Client: This site on a bacterial polyketide cyclase mixes greasy side chains with acidic ones. How can a nanobody cover the first without leaving the second short of polar partners?

The target is: MMQVQHVSRYIHRSPSEVQAFAANPANLPQWAAGLAGSEVTRDGERWLATAPFGRVSIRFCADNPFGVMDHDVELEDGTLFHNPMRVVPNGEGSELTFTLFRQADMSDEQFAADRQAVENDLETLKALLEGPAATSES

The starting nanobody is: QVQLVESGGGLVQAGGSLRLSCAASGSIFSFGVMGWYRQAPGKERELVAAIRIGSGRTYYADSVKGRFTISRDNAKNTVYLQMNSLKPEDTAVYYCAAAGFRTLLAYWGQGTQVTVSS

Co-folded model of the target and the binder:
């Protein structure tokens, strides 16, 4: 049994718009700060990125109409992060939830920093989706 | 903003030793991994050594195995690179780097020069 926290954000866009953007691994460098400036390339059913301390493998769940954006991130040393991520309707917009699991070797300070990193990433994603950029309707 | 400050570089004769230090603003326990890169003039930056903060697992480039040791001091928020049996080909700017557990964004120090004369 792992300690868990849920991190959520309201996004003033439809659930399908949120899912279409956030479930596309090619978009990860735009909002996941850990991949900023990295090249994310497709390799079959997974995606690869080179990080400063090793190669990273990313695998998203199958396409679906249910707002499920679960994905796994595997580090070169075999450490696996399971990242459940869901979007559901909330009024005229969406509620996006990220389920954060504490890894067995994390200190309290590391887990708090990991939560803060997820909070920042979700805030970036919210700003991208709500902004006047390519995702806005004319 | 997280800052990493390297120290301990300098000029040393071949066969000598140096100890590099990287002091982090804030606790190093907030990072998942820390390590050292080096870049010689006209060459690509290469990973020299790394340590996962939680598990203590280490990595070393083949060219430095047996000569360099990475370690951490939690009380001082500092990561060290002990460099022994130095060779002229170890001459480079050495950069401290750190990344979080989930985010792969690296924070970089400004670098410290190591020069090994024959």
């Amino acid at each position: 049994m792992m300690q868990v926290q849920h991190v959520s954000r309201y996004i003033h866009r439809s659930p399908s718009e949120v899912q279409a953007f956030a479930a596309n691994p090619a978009n990860l460098p735009q909002w996941a700060a850990g991949l900023a400036g990295s090249e994310v390339t497709r390799d079959g059913e997974r995606w690869l990125a080179t990080a400063p301390f090793g190669r990273v493998s990313i695998r998203f769940c199958a396409d679906n109409p249910f707002g499920v954006m679960d994905h796994d991130v595997e580090l070169e040393d075999g450490t696996l992060f399971h990242n459940p991520m869901r979007v559901v309707p909330n009024g005229e917009g969406s509620e996006l939830t990220f389920t954060l699991f504490r890894q067995a070797d994390m200190s309290d300070e590391q887990f708090a920093a990991d939560r803060q990193a997820v909070e920042n990433d979700l805030e970036t994603l919210k700003a991208l989706l709500e902004g006047p950029a390519a995702t806005s309707e004319s | 903003q997280v800052q990493l400050v390297e120290s301990g570089g300098g000029l040393v004769q071949a066969g000598g030793s140096l100890r590099l230090s990287c002091a982090a603003s804030g606790s190093i326990f907030s990072f998942g991994v820390m390590g050292w890169y080096r870049q010689a003039p006209g060459k690509e930056r290469e990973l020299v050594a790394a340590i996962r903060i939680g598990s203590g697992r280490t990595y070393y480039a083949d060219s430095v195995k047996g000569r360099f040791t990475i370690s951490r001091d939690n009380a001082k928020n500092t990561v060290y690179l002990q460099m022994n049996s130095l060779k002229p080909e170890d001459t480079a700017v050495y950069y401290c780097a750190a990344a979080g557990f989930r985010t792969l964004l690296a924070y970089w120090g400004q670098g410290t020069q190591v020069t090994v004369s024959s």

Consultant: Initially, binder Val33, Leu47, Ala50, Ala97 and Ala99 surround target Phe53, while binder Arg52 and Arg57 pair with target Asp77. All structures and binding changes here are computed, not measured. Numbering is sequential along each chain, without an antibody scheme. Substitutions are made in the binder's parent sequence, meaning the best so far.

Client: Is the Arg102Trp design predicted to bind more strongly?

Consultant: No, it is predicted to be weaker. In CDR3, Arg102 forms a salt bridge with target Asp114, hydrogen-bonds to Asn83 and lies against Phe98. Tryptophan yields no reliable pose, plausibly because a rigid, neutral ring cannot reproduce that polar reach.

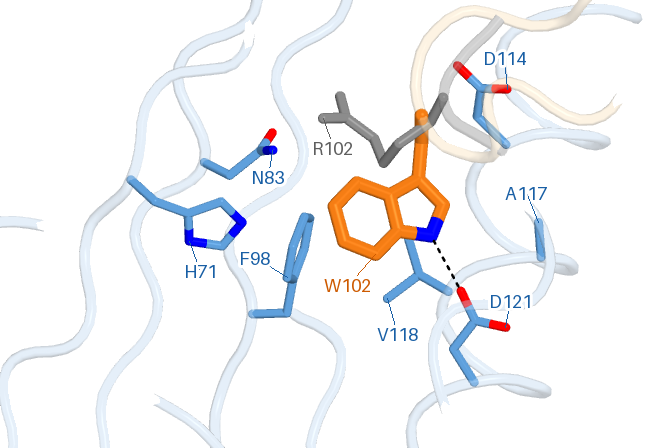
Arg102Trp near target Asn83, Phe98 and Asp114, with the old side chain gray, the new one orange and target residues blue. In every panel, a dashed line is a polar contact in that particular model; the text follows the consensus of the predictions, so the two can differ.

Client: Is weaker binding predicted for Phe29Ser+Gly35Val+Leu105Tyr?

Consultant: No, comparable binding is expected. Ser29 hydrogen-bonds to target Glu109, replacing phenylalanine's contacts with Glu109 and Gln110. Val35 only grazes the target, Tyr105 loses the backbone bond to target Gly34, and binder Arg52 loses its salt bridge. The contacts do not explain why these losses cost so little.

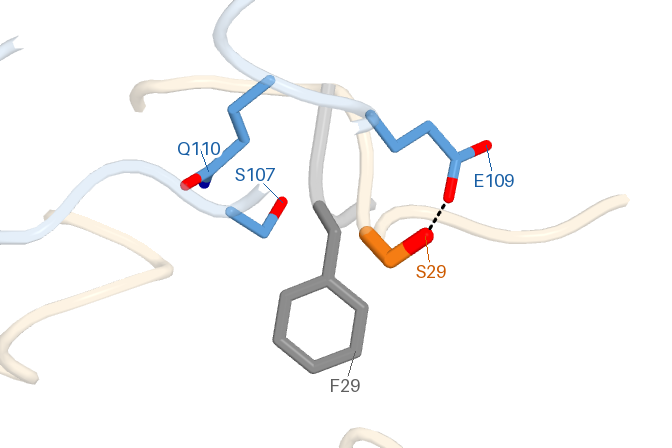
Phe29Ser beside target Ser107, Glu109 and Gln110.

Client: Is predicted binding lower or higher after Phe29Leu+Gly54Asn?

Consultant: Neither; essentially the same. Leu29 in CDR1 keeps the backbone bond to target Gln110 but leaves Glu109, while Asn54 in CDR2 adds a hydrogen bond to Gln110. Loss and gain may cancel.

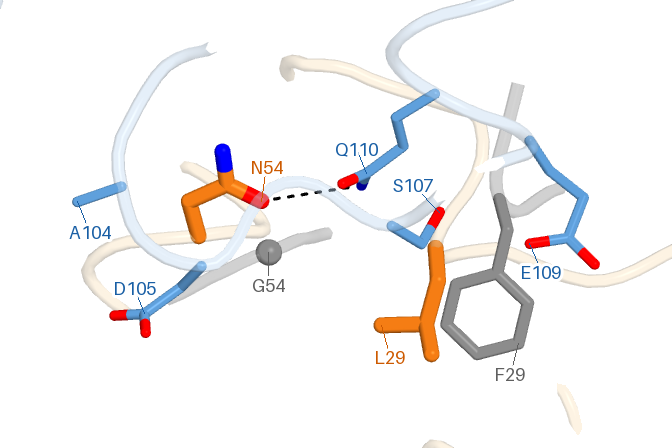
Phe29Leu+Gly54Asn near target Asp105, Glu109 and Gln110.

Client: Is Arg52Lys predicted to strengthen binding?

Consultant: No, it appears comparable. Lysine preserves this CDR2 salt bridge with target Asp77, so either cation seems to serve. The parent sequence is still the original.

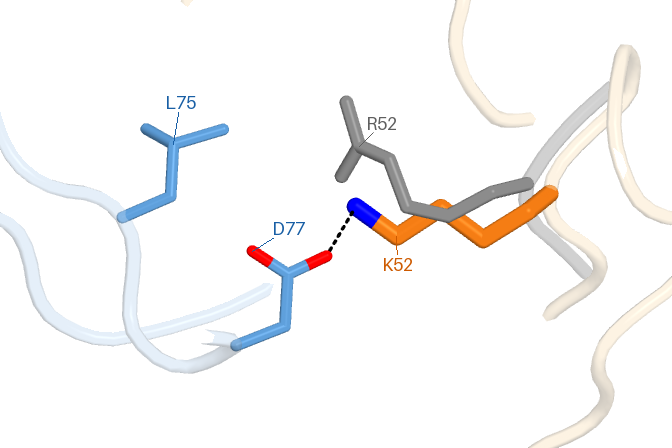
Arg52Lys beside target Leu75 and Asp77.

Client: Would one expect Ser55Thr+Phe101Leu to bind less well?

Consultant: No; better binding is predicted, and both are carried forward. Thr55 rests against target Asp105, which serine only brushed. Binder Phe101 spread across target Phe81, Gln103, Asp105, Met106 and Gln110; leucine settles on the hydrophobic pair Leu75 and Phe81. Binder Arg52 also gains target Thr79 and Asp105, although CDR1 loses backbone bonds to Gln110. Neither substitution can be credited alone.

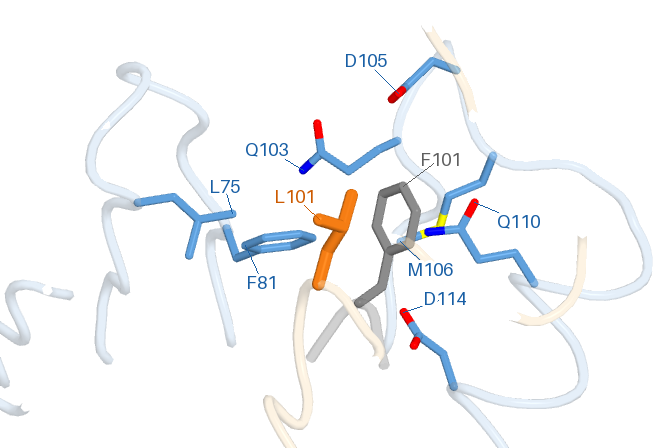
Phe101Leu among target Leu75, Phe81, Gln103 and Met106.

Client: Does Leu105Ile lower or raise predicted binding?

Consultant: Neither appreciably, so it is not kept. This CDR3 side chain moves from target Ala33 to Pro52 and Phe53, while binder Leu101 and Leu104 shed some contacts. That looks like an even exchange of hydrophobic surface.

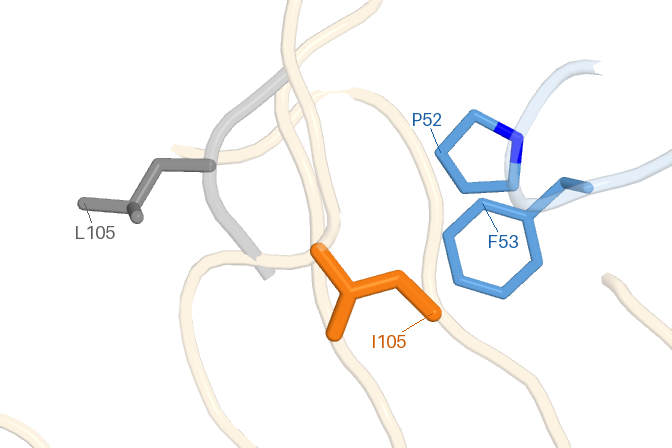
Leu105Ile near target Pro52 and Phe53, with the old binder laid onto the new pose.

Client: Is Gly32Arg+Ala99Leu+Leu104Ile predicted to bind more strongly?

Consultant: No, about equally. Arg32 hardly reaches the target, Leu99 stays on target Phe53, and Ile104 exchanges target Gly34 and Ala51 for Gly54 and Arg55, retaining Val56. The pose shifts, gaining some contacts and losing others, and the parent sequence stands.

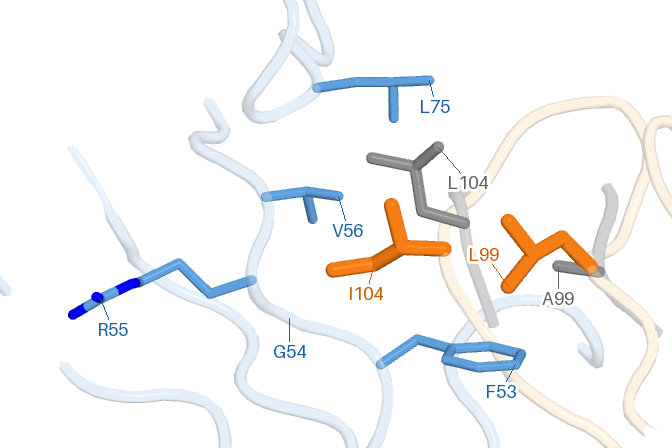
Leu104Ile+Ala99Leu near target Phe53, Arg55 and Val56, with the old binder laid onto the new pose.

Client: Is weaker binding expected from Gly32His+Leu101Tyr+Arg102Ala?

Consultant: Yes, far weaker binding is predicted, with no trustworthy pose. Alanine cannot make arginine's bonds to target Asn83 and Asp114, a likely cost given the tryptophan result. Tyr101, replacing the leucine on target Leu75 and Phe81, or the bulkier His32 could also contribute.

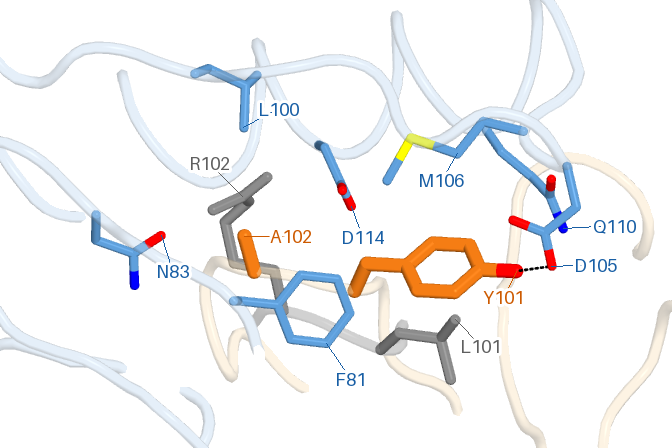
Arg102Ala+Leu101Tyr near target Phe81, Asn83 and Asp114.

Client: Is predicted binding lower or higher after Phe29Ser+Gly54Glu+Leu105Ile?

Consultant: Much lower, and the binder cannot be placed reliably. Ile105 was tolerated alone, and Ser29 in an earlier combination. That casts suspicion on Glu54, which puts negative charge near target Asp105, although repulsion is only an inference.

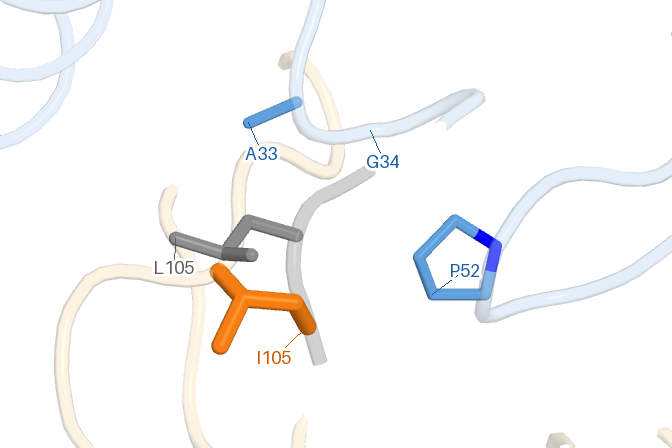
Leu105Ile near target Ala33, Gly34 and Pro52.

Client: Is Ala99Met predicted to bind more strongly?

Consultant: Yes, it is predicted to be stronger and joins the parent sequence. In CDR3, alanine reached only target Phe53; methionine covers Pro52 too. Binder Trp108 also gains target Pro52, and binder Leu104 gains target Leu35. A long, flexible chain probably follows these rings well. Bulk alone may not suffice, since the design containing Leu99 brought no gain.

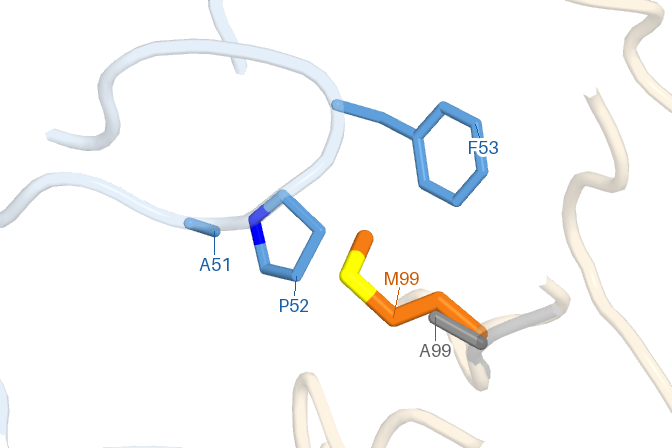
Ala99Met beside target Ala51, Pro52 and Phe53.

Client: Would one expect Ala98Met to bind less well?

Consultant: Yes, much weaker binding is predicted. Both residues merely skim target Phe53, while binder Phe29 loses its bond to target Ser107 and binder Leu104 leaves Ala51. These modest changes hardly explain the drop; methionine may crowd the binder's own fold.

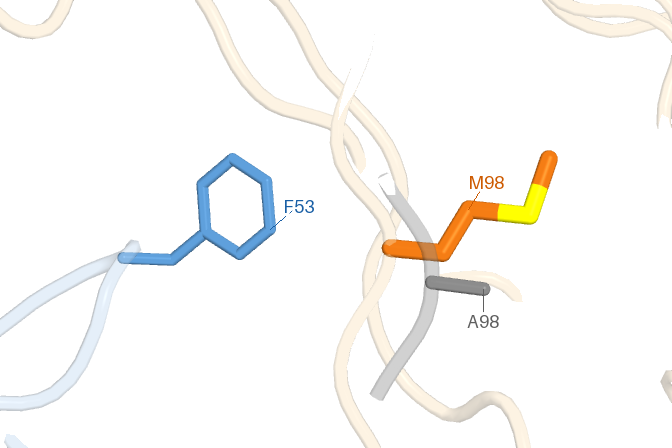
Ala98Met near target Phe53.

Client: Does Phe29Leu+Gly54Lys lower or raise predicted binding?

Consultant: It lowers it sharply, leaving no dependable pose. In the parent sequence, Phe29 engages target Ser107, Glu109 and Gln110, while Gly54 sits near Asp105. Leu29 was tolerated in an earlier setting, and the contacts cannot assign this loss to either substitution.

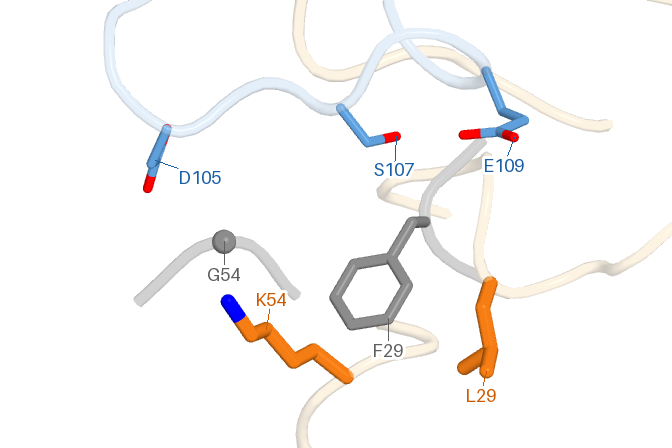
Phe29Leu+Gly54Lys near target Asp105, Ser107 and Glu109.

Client: Is Gly32Ala+Thr55Ser+Arg102Tyr predicted to bind more strongly?

Consultant: No, it is modelled as far weaker. Tyr102 keeps arginine's packing against target Phe81, Leu100 and Asp114, but loses the salt bridge and the hydrogen bonds to Asn83 and the target's Phe101 backbone. Packing alone seems insufficient here. However, Ser55 also withdraws from target Asp105, and Ala32 remains peripheral, so the cause is not isolated.

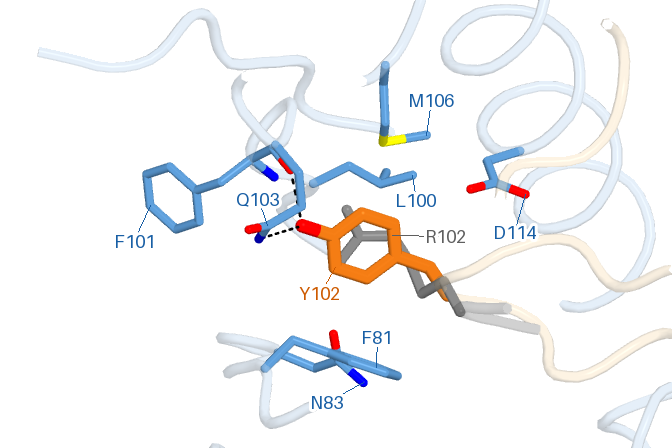
Arg102Tyr among target Phe81, Asn83, Leu100 and Asp114.

Client: Is weaker binding predicted for Phe31Thr+Met34Trp?

Consultant: Yes, far weaker binding is predicted, without a credible pose. The original CDR1 residues scarcely meet target Gln110 and Phe53, respectively, so lost contacts explain little. Position 34 usually points into a nanobody's core, where tryptophan may not fit.

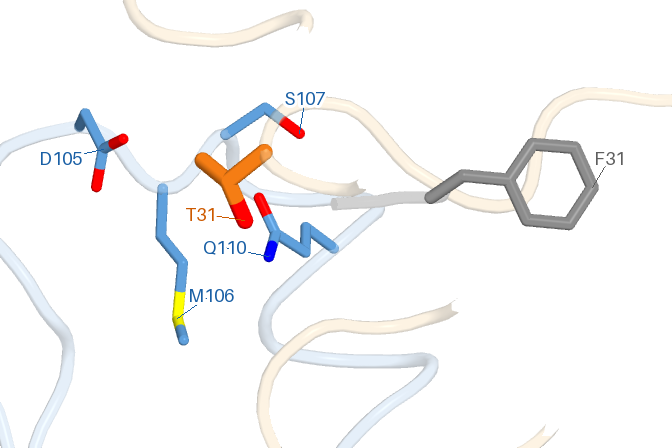
Phe31Thr near target Asp105 and Gln110, with the variant laid onto the earlier design's pose.

Client: Is predicted binding lower or higher after Gly35Arg+Ala97Leu+Leu101Met?

Consultant: Lower. Arg35 finds no firm partner, Leu97 loses alanine's close contact with target Phe53, and Met101 trades target Leu75 for Met106 while keeping Phe81. Binder Phe29 also loses contacts. Larger residues at 35 and 97 may disturb the seat around Phe53, although binder Tyr37 gains contact there.

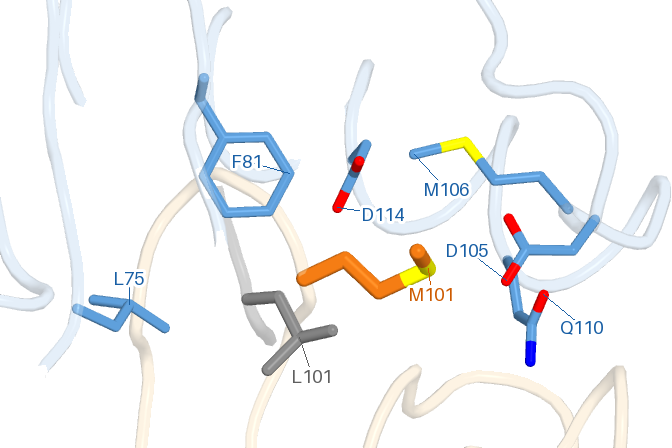
Leu101Met among target Leu75, Phe81 and Met106.

Client: Is Arg52Tyr+Gly54Lys+Leu105Ile predicted to bind more strongly?

Consultant: Yes, it is modelled as stronger, and all three are carried forward. Tyr52 gives up salt bridges to target Asp77 and Asp105, instead lying against Leu75 and Asp77 and hydrogen-bonding to Glu76. A ring with a hydroxyl plausibly suits this mixed surface. Lys54 meets target Thr79, and Ile105 retains Ala33. The pose shifts, with binder Ser27 and Ser30 taking over from Phe29 at target Gln110. Lys54 also featured in a design predicted to be much weaker, so the credit stays with the combination.

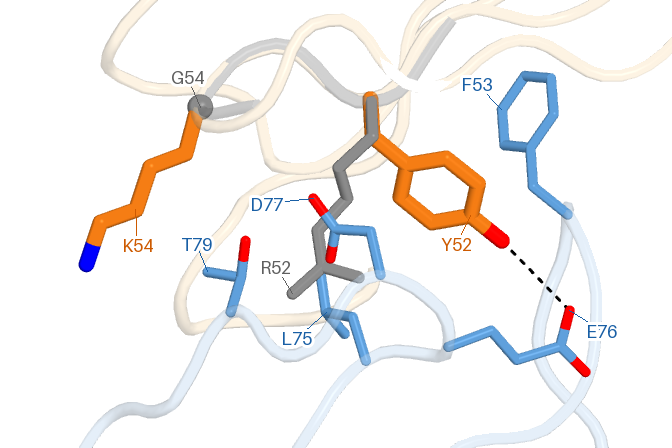
Arg52Tyr+Gly54Lys near target Leu75, Glu76, Asp77 and Thr79, with the old binder laid onto the new pose.

Client: Would one expect Tyr52Arg+Leu101Val to bind less well?

Consultant: Yes, far weaker binding is predicted, and no convincing pose emerges. Arginine removes the ring from target Leu75 and Asp77, while the shorter valine may not reach target Phe81 and Gln103 as leucine does. Arg52 served in earlier designs, so the shifted pose, the valine or both may be responsible.

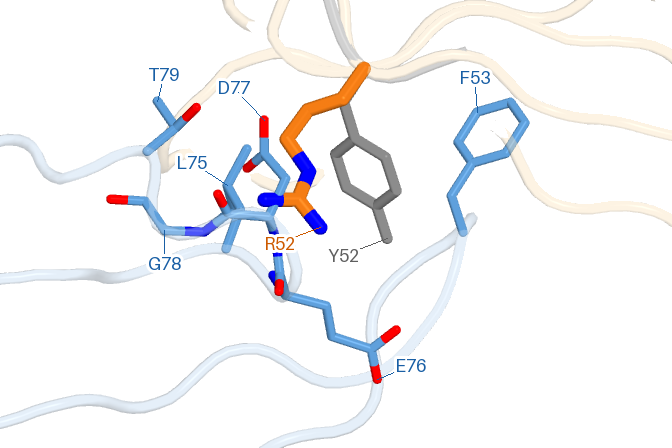
Tyr52Arg near target Leu75, Glu76 and Asp77, with the variant laid onto the earlier design's pose.

Client: Which design comes out best overall?

Consultant: The one carrying Arg52Tyr+Gly54Lys+Ser55Thr+Ala99Met+Phe101Leu+Leu105Ile. It is predicted to bind far better than the starting nanobody, with moderate confidence in its interface.

Its sequence is: QVQLVESGGGLVQAGGSLRLSCAASGSIFSFGVMGWYRQAPGKERELVAAIYIKTGRTYYADSVKGRFTISRDNAKNTVYLQMNSLKPEDTAVYYCAAMGLRTLIAYWGQGTQVTVSS

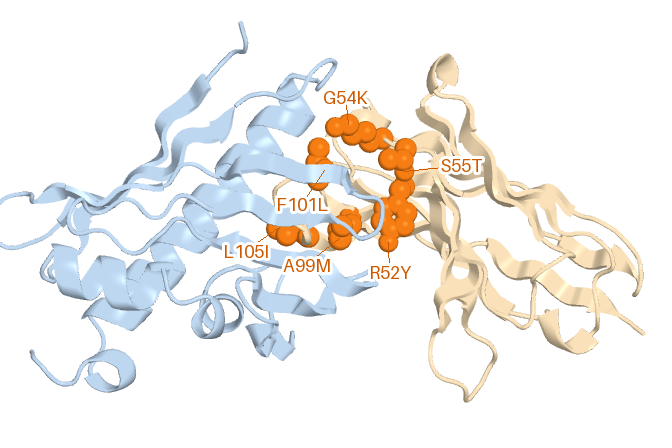
The whole final complex, with the target pale blue, the binder pale orange and side chains that differ from the start as orange spheres.

Client: What does this target want from a binder?

Consultant: The predictions favor a hydrophobic cradle for target Pro52 and Phe53, built from binder Val33, Tyr37, Leu47, Ala50, Ala97 and Ala106, with flexible methionine at 99. They favor binder Leu101 against target Phe81, and aliphatic side chains at 104 and 105 along target Ala33 to Leu35.

They also favor arginine at binder position 102, since every design replacing it is predicted weaker. In the final model it hydrogen-bonds to target Asn83 and the His82 backbone and lies against Phe81 and Phe98, without its earlier salt bridge. Along target Leu75 to Thr79, they favor packing combined with hydrogen bonding, supplied by binder Tyr52, Lys54, Thr55 and Arg57 together.

The predictions argue against methionine at binder position 98. Less certainly, because these come only in combinations, they discourage glutamate at 54, valine at 101 and added bulk at 34 or 97.